Interviewer: A leucine sits on an exposed strand of our target, a class I SAM-dependent methyltransferase from Bacillus. The binder is a 94-residue miniprotein.

The target sequence is MRKHGEQYDKVLSVNNFTIWDDPKTGLLNLYHTLKPGGKLVIVMQPREKGADASRTKEMGENILNDLQFAGFDHFSVEYEEIRPTLAVCVTAKKPRSE

The starting binder is QKYNIYIYIYDEEEDEEIEVEVEVEPEPEPEPRILILKSKKKGKGKKFLILVNPKDFLSPEGFKLIERGFEIMGLRFDKESYTKAAEAIKKQLQ

Structure prediction before any mutation:
Amino acid sequence: MRKHGEQYDKVLSVNNFTIWDDPKTGLLNLYHTLKPGGKLVIVMQPREKGADASRTKEMGENILNDLQFAGFDHFSVEYEEIRPTLAVCVTAKKPRSE
Amino acid sequence: QKYNIYIYIYDEEEDEEIEVEVEVEPEPEPEPRILILKSKKKGKGKKFLILVNPKDFLSPEGFKLIERGFEIMGLRFDKESYTKAAEAIKKQLQ
């Protein structure tokens, strides 16, 4: 995805964090492509062998920290029992224009 | 061979069915395929960017994650419409 400012009202990302080379840069790209006040939803479910709820919770905390670093606000973290293992849904908003 | 694929969803105020349009944009960099869903509803459209891991793109496990994401975004997930768009994208990449 190329950086093209403020095109989207909402962004949904499903299971992309683990395959990005640089999650912080990926989030900054999403931040810039969102309109002010825009909403980001990130859904992650670990798929490696042996993954469990502890791994999912670790993902949730790491995502939240990275979103805070990128400048998002109004966070919500929810965990969902979706087979084959626990999933995490993180929601955040891009601040409105100054 | 590697494409960023954009499908946009415009929000429908009357909670009606969202039509999915596929827009394929060539992207040389090795990033995960991006599925952007957009509604064709007139005038009041909102744009949504949907990025889905290729392993979840057309899998039963992936559909559940995507559906939940749509719900959180306030969007109705129409599995048939999504699947048609995803299959069309898959065909274009082959």
């Amino acid at each position: 995805m190329r950086k093209h400012g403020e095109q989207y009202d909402k962004v949904l990302s499903v299971n992309n964090f683990t395959i990005w080379d640089d999650p912080k840069t990926g989030l900054l790209n999403l931040y810039h492509t969102l309109k002010p006040g825009g909403k980001l939803v990130i859904v992650m479910q670990p798929r490696e062998k042996g993954a469990d709820a502890s791994r999912t919770k670790e993902m949730g905390e790491n995502i939240l920290n990275d979103l805070q670093f990128a400048g998002f606000d109004h966070f919500s973290v929810e965990y969902e029992e979706i087979r084959p293992t626990l999933a995490v849904c993180v929601t955040a908003k891009k601040p409105r224009s100054e | 061979q590697k494409y960023n694929i954009y499908i946009y969803i415009y929000d429908e105020e009357e909670d009606e069915e969202i039509e999915v349009e596929v827009e394929v944009e060539p992207e040389p960099e090795p990033e995960p395929r991006i599925l952007i869903l957009k509604s064709k509803k007139k005038g009041k459209g909102k744009k949504f960017l949907i990025l889905v891991n290729p392993k979840d793109f057309l899998s039963p496990e992936g559909f559940k994650l995507i559906e939940r994401g749509f719900e959180i975004m306030g969007l109705r997930f129409d599995k048939e419409s999504y699947t048609k768009a995803a299959e069309a994208i898959k065909k274009q990449l082959q």

How does the binder meet that leucine?

Designer: Its fourth strand pairs with the target strand carrying Leu12, and its second helix lies across the neighbouring hydrophobic surface. All structures and outcomes here come from computation, not experiment.

Interviewer: The first step is Gly69Lys in the binder. Which way should affinity move?

Designer: Downward, the prediction says. Gly69, in the second helix, only grazes the target's Leu12, Val41 and Val43. Lysine presses against Leu12, Val43 and Cys89 and forms a salt bridge with Glu80, but the binder's Asn53 loses its hold on target Val14 and Asn15. The long side chain may crowd a close fit.

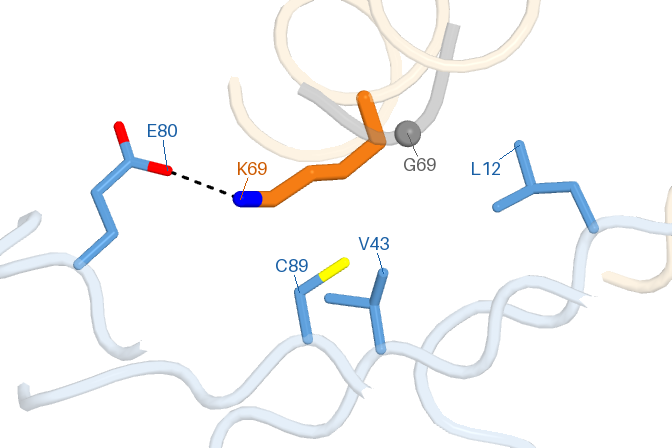
Gly69Lys beside Leu12, Val43, Glu80 and Cys89, with the old residue gray, the new one orange and the target's residues blue. Dashes in these pictures mark polar contacts in a single prediction; a bond that most other predictions lack is treated as absent in the text.

Interviewer: Does Ile50Ala make a weaker binder?

Designer: No, predicted binding is about unchanged. Both side chains touch the target's Leu12 from the fourth strand, so the extra bulk seems dispensable. We keep the starting design.

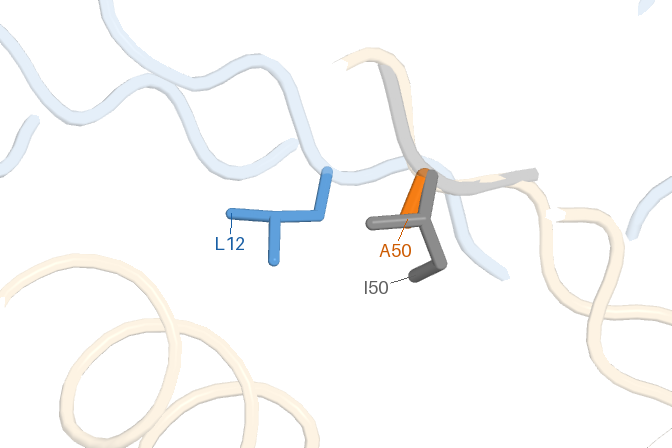
Ile50Ala beside the target's Leu12.

Interviewer: Is Lys47Glu likely to reinforce the interaction?

Designer: Yes, it is likely reinforced, and this becomes the running best. On the fourth strand, glutamate retains lysine's contact with target Tyr8 and hydrogen bonds to Asp9, and adds one to Gln7. The binder's Glu13 also gains a salt bridge with target Lys10. Less positive charge near that lysine may help.

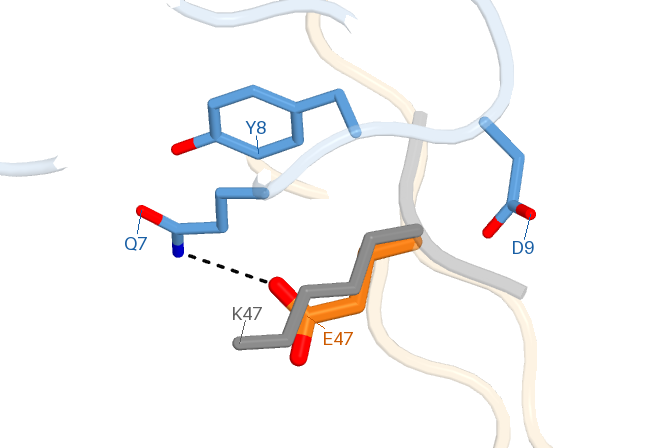
Lys47Glu with the target's Gln7, Tyr8 and Asp9.

Interviewer: Would Lys46Tyr+Leu51Ile count as affinity maturation?

Designer: No, it erodes predicted affinity. In the loop before the fourth strand, tyrosine hardly reaches target Asp9, which lysine rests against. Ile51 keeps the strand pairing, but loses leucine's contact with target Leu30 and its backbone hydrogen bond to Asn16, which it now merely touches. Either substitution could be responsible.

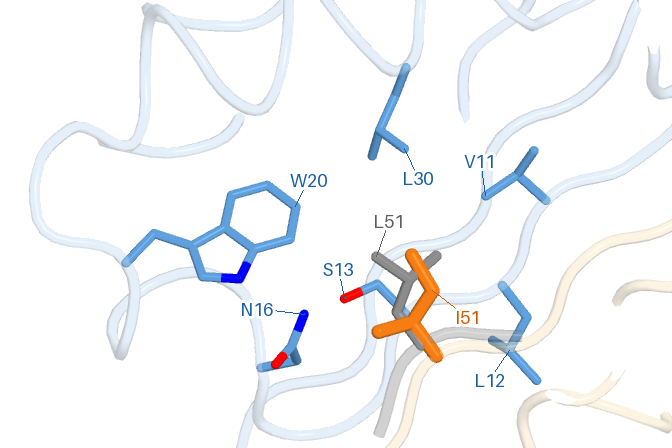
Leu51Ile with the target's Val11, Leu12, Ser13, Asn16, Trp20 and Leu30.

Interviewer: Does Phe48Asn favour binding or disfavour it?

Designer: The model disfavours it. Both residues lie against target Lys10, and asparagine adds a hydrogen bond to its backbone, but the salt bridge from the binder's Glu13 disappears. A small polar group probably covers lysine's hydrocarbon stem poorly, and asparagine is less suited to a strand.

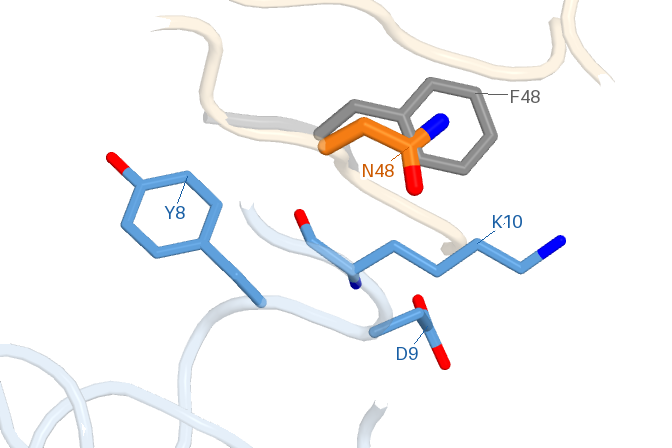
Phe48Asn with the target's Tyr8, Asp9 and Lys10.

Interviewer: Where does Ile72Leu send affinity?

Designer: Likely in neither direction. From the second helix, either isomer touches the target's Val41 and Cys89 and makes a backbone hydrogen bond to Lys39. This patch seems indifferent to where the side chain branches.

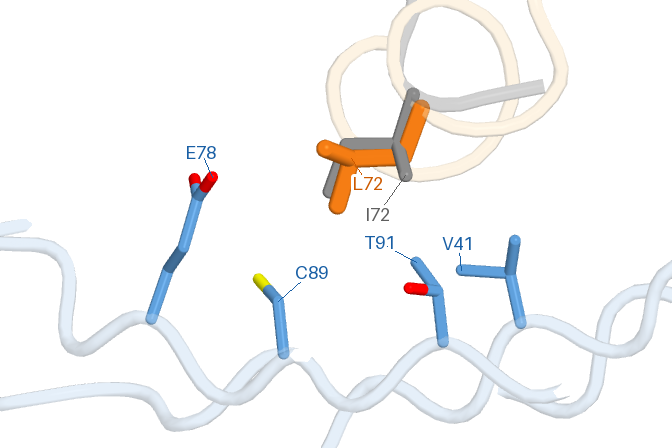
Ile72Leu with the target's Val41, Glu78, Cys89 and Thr91.

Interviewer: Does Pro32His+Gln92Leu weaken binding?

Designer: No, it is predicted to strengthen it, and both join Lys47Glu in the running best. Loop residue Pro32 touches the target's Asn16 and Ile19, whereas histidine makes no lasting contact. Nor does position 92, in the third helix, before or after. The binder's Glu47 gains a backbone hydrogen bond with target Lys10 and its Met73 touches Val11, while its Asn53 slips from Val14 and Asn15. The contacts don't clearly explain the gain, and neither substitution can be credited alone.

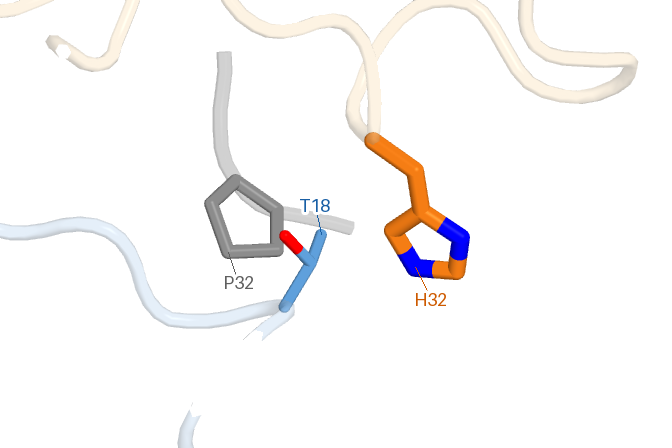
Pro32His near the target's Thr18, with the old binder laid onto the new pose.

Interviewer: Should Lys38Arg+Ala88Glu reinforce the interaction?

Designer: No, it is likely left as is. On the third strand, arginine forms a hydrogen bond with target Tyr8, which lysine only brushes. Position 88, in the third helix, stays clear of the target either way. We carry neither forward.

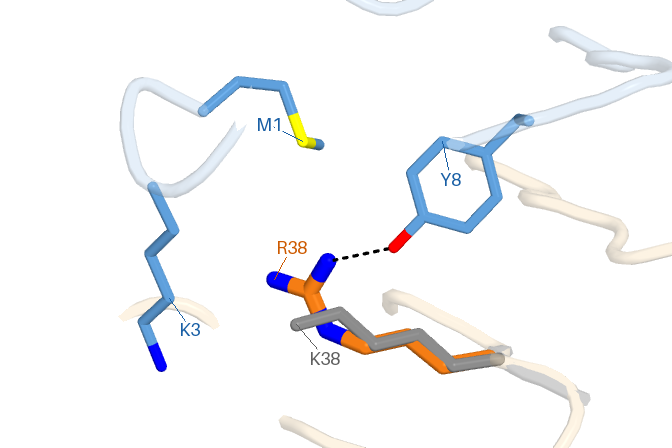
Lys38Arg with the target's Met1, Lys3 and Tyr8.

Interviewer: Would Phe48Tyr+Glu71Lys mature affinity?

Designer: No, computed affinity stays flat. Tyrosine lies against target Lys10 as phenylalanine does, preserving an aromatic ring there. Position 71, in the second helix, has no persistent target contact with either charge.

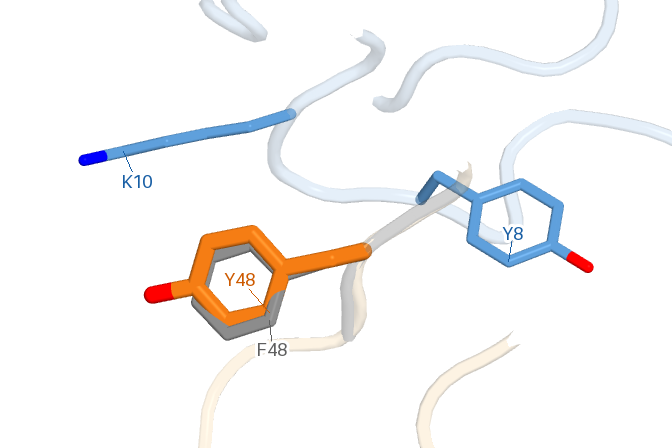
Phe48Tyr with the target's Tyr8 and Lys10.

Interviewer: Does Lys46Leu work for binding or against it?

Designer: Against it, in the prediction. Leucine keeps the contact with target Asp9 and adds one with Lys10, but it cannot complement aspartate's negative charge, which may be the cost. The binder's Glu13 also loses its salt bridge to Lys10, and its Arg68 leaves target Ile82.

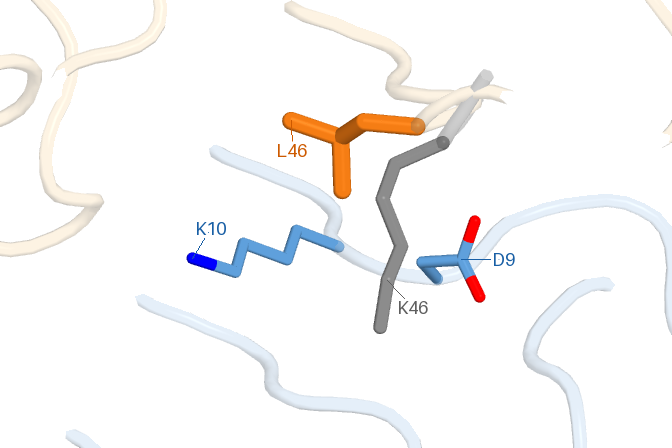
Lys46Leu with the target's Asp9 and Lys10.

Interviewer: Which way does Lys38Arg+Phe48Tyr shift affinity?

Designer: Neither way, most likely. Arginine again turns a glancing contact with target Tyr8 into a hydrogen bond, and tyrosine takes over the contact with Lys10. These conservative swaps leave the running best in place.

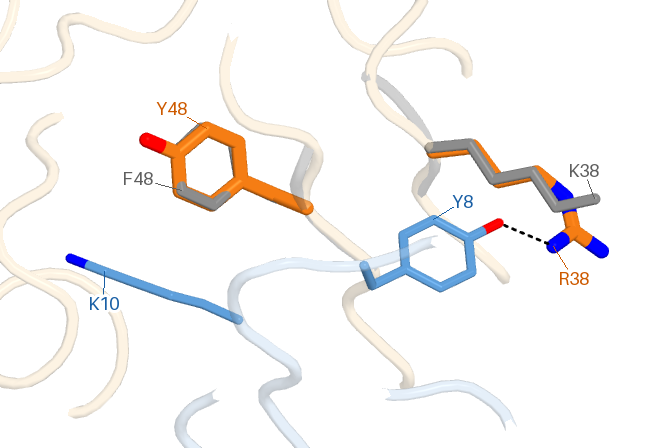
Lys38Arg+Phe48Tyr with the target's Tyr8 and Lys10.

Interviewer: Is the binder weaker with Asn53Phe+Asp56Ala?

Designer: Yes, it is predicted to be weaker. Loop residue Asn53 only skims the target's Val14, Asn15 and Phe17 in the running best, and phenylalanine settles against Asn16. In the first helix, alanine gives up Asp56's hydrogen bond to target Asn15 and salt bridge with Arg47. Losing that polar anchor is a plausible cause, though the pairing leaves it uncertain.

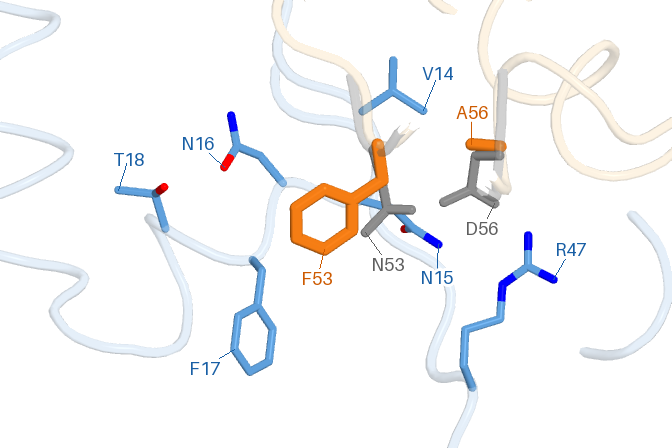
Asn53Phe+Asp56Ala with the target's Val14, Asn15, Asn16, Phe17, Thr18 and Arg47.

Interviewer: Is the interaction likely to be reinforced by Met73Ala?

Designer: No, it likely stays about the same. Methionine, in the second helix, touches the target's Lys10, Val11, Leu12 and Val41, while alanine keeps only the backbone hydrogen bond to Lys10. The binder's Asn53 regains its hold on target Val14 and Asn15, which may compensate.

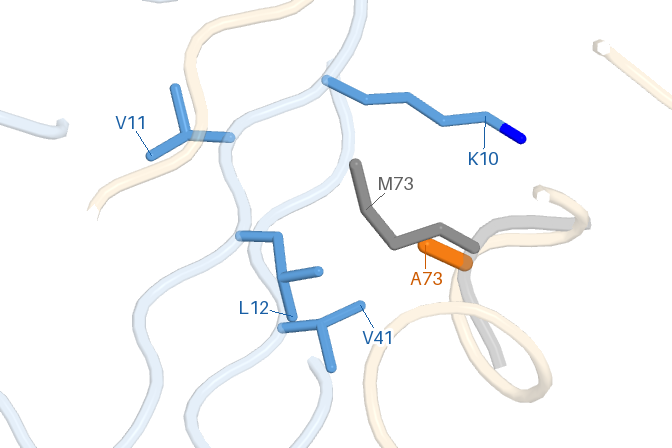
Met73Ala with the target's Lys10, Val11, Leu12 and Val41.

Interviewer: Would Lys38Arg alone be affinity-maturing?

Designer: No, predicted affinity is flat. The hydrogen bond to target Tyr8 again replaces lysine's faint contact. Such a bond at an interface's edge competes with water, which could be why it adds so little.

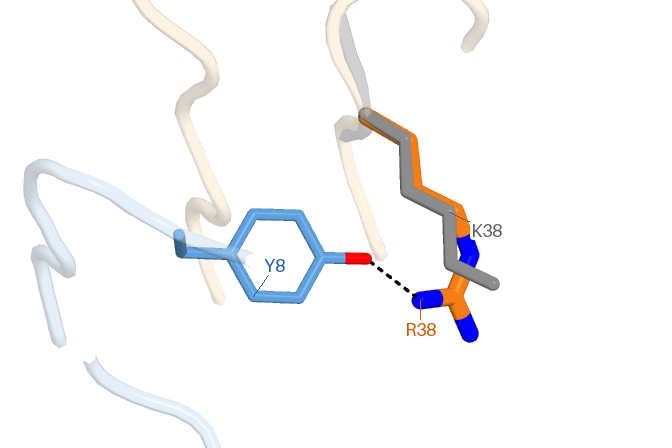
Lys38Arg beside the target's Tyr8.

Interviewer: Does Met73Trp favour binding or disfavour it?

Designer: It is predicted to disfavour it. Tryptophan touches the same target residues as methionine, but the backbone hydrogen bond to Lys10 goes, as does the one from binder Ile72 to target Lys39. Since alanine is tolerated, I infer that the rigid ring pushes this part of the helix out of place.

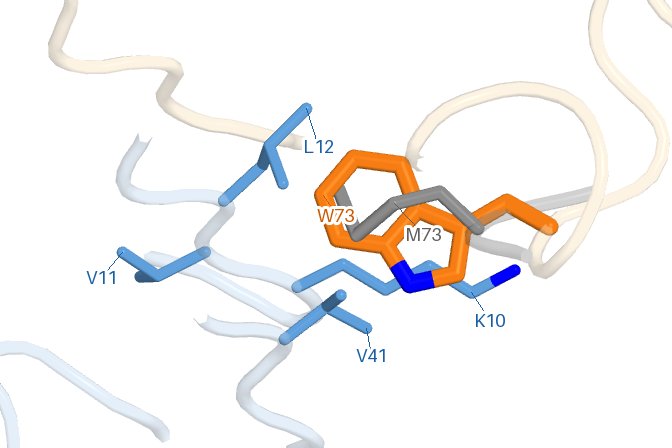
Met73Trp with the target's Lys10, Val11, Leu12 and Val41.

Interviewer: In which direction does Phe48Val move affinity?

Designer: Neither, by the prediction. Valine keeps the contact with target Lys10, which gains a salt bridge from the binder's Asp11. Taken with tyrosine and asparagine, this suggests the position needs a hydrophobic, strand-friendly residue, though not necessarily a ring.

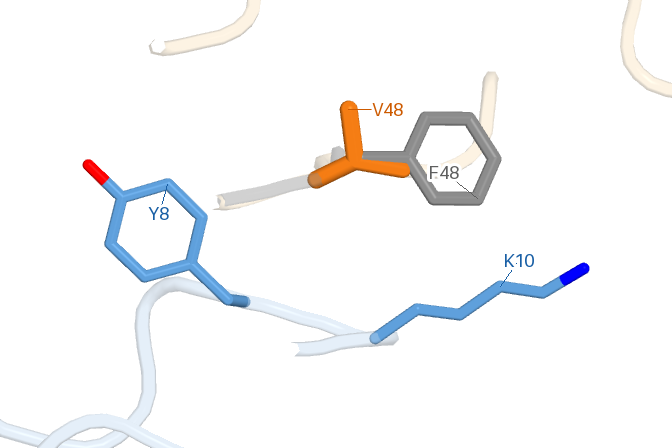
Phe48Val with the target's Tyr8 and Lys10.

Interviewer: Does Arg68Val make a weaker binder?

Designer: Yes, far weaker in the model. From the second helix, arginine forms salt bridges with the target's Glu78 and Glu80 and lies against Glu80 and Ile82. Valine still touches those last two but cannot pair with the acids. That points to the charge as the main loss, though valine also suits a helix less well.

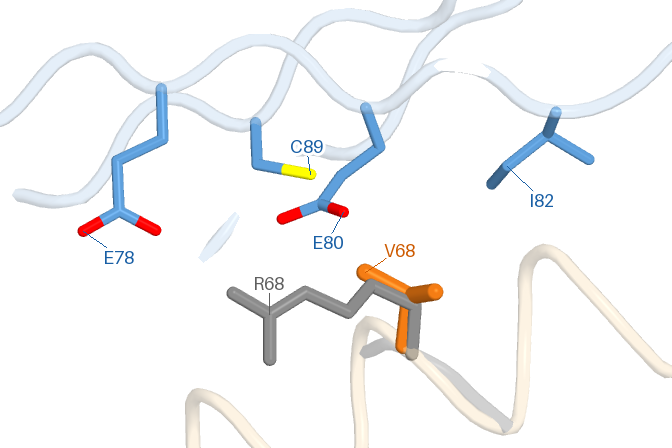
Arg68Val with the target's Glu78, Glu80, Ile82 and Cys89.

Interviewer: Should Ile72Leu reinforce the interaction in the present running best?

Designer: No, it is likely left as is here too. Leucine preserves the contacts with target Val41 and Cys89 and the backbone bond to Lys39. The binder's Arg68 loses touch with target Ile82 at no evident cost.

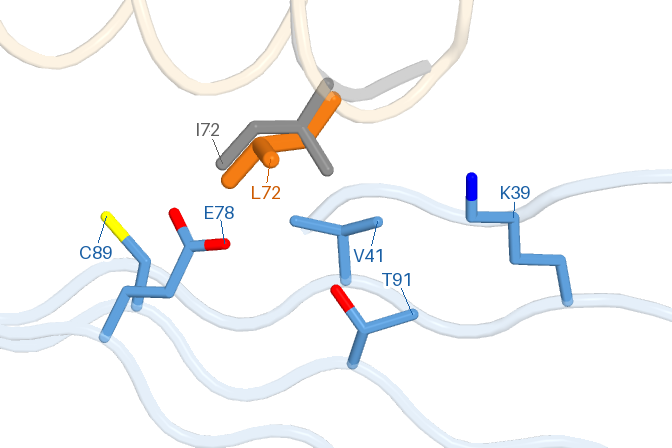
Ile72Leu with the target's Lys39, Val41, Glu78, Cys89 and Thr91.

Interviewer: Would Lys46Gln+Glu47Lys mature affinity?

Designer: No, it is expected to erode it. Glutamine still touches target Asp9, but without lysine's charge. Lys47 loses glutamate's backbone pairing with target Lys10 and gains a hydrogen bond to Gln7, so that bond is not peculiar to glutamate. Earlier steps suggest both substitutions could hurt, but their shares are unknown.

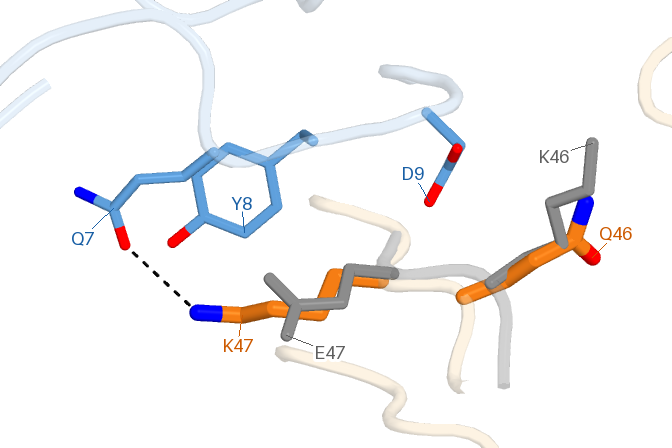
Lys46Gln+Glu47Lys with the target's Gln7, Tyr8 and Asp9.

Interviewer: Which design is best overall?

Designer: The one carrying Pro32His+Lys47Glu+Gln92Leu. It is predicted to bind far better than the start, with a confidently modelled interface.

Its sequence is QKYNIYIYIYDEEEDEEIEVEVEVEPEPEPEHRILILKSKKKGKGKEFLILVNPKDFLSPEGFKLIERGFEIMGLRFDKESYTKAAEAIKKLLQ

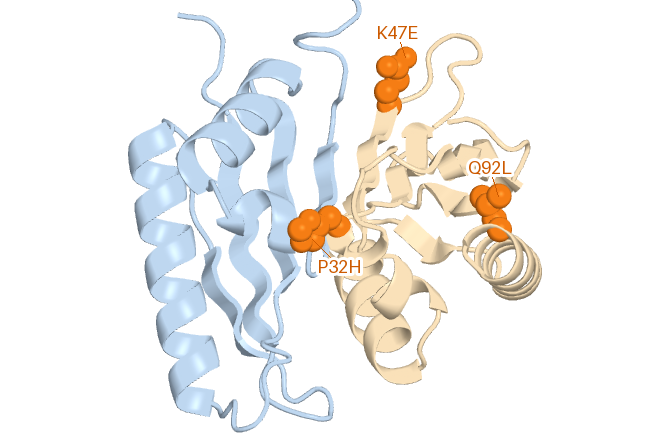
The final complex, with the target pale blue, the binder pale orange and the side chains that differ from the start as orange spheres.

Interviewer: What does this target want from a binder?

Designer: The predictions favour a strand, binder residues 47 to 52, running along the target from Asp9 to Val14, with backbone hydrogen bonds holding the pair together. Beside it, the binder's Leu65, Ile66, Phe70 and Ile72 cover the hydrophobic surface around target Leu12, Val14, Val41 and Val43.

The clearest side-chain preference is for Arg68, facing the target's Glu78 and Glu80. The predictions also favour lysine at binder position 46 beside target Asp9, glutamate over lysine at 47, and a hydrophobic or aromatic residue at 48. Asp56, facing target Asn15 and Arg47, looks worth keeping, though it is never changed alone. Binder positions 50 and 73 tolerate alanine, and 72 takes either leucine or isoleucine.

They argue against lysine in place of Gly69, tryptophan at 73, asparagine at 48, and stripping the charge from 46 or 68. An added contact seems to be worth little when it disturbs the backbone fit or costs a complementary charge.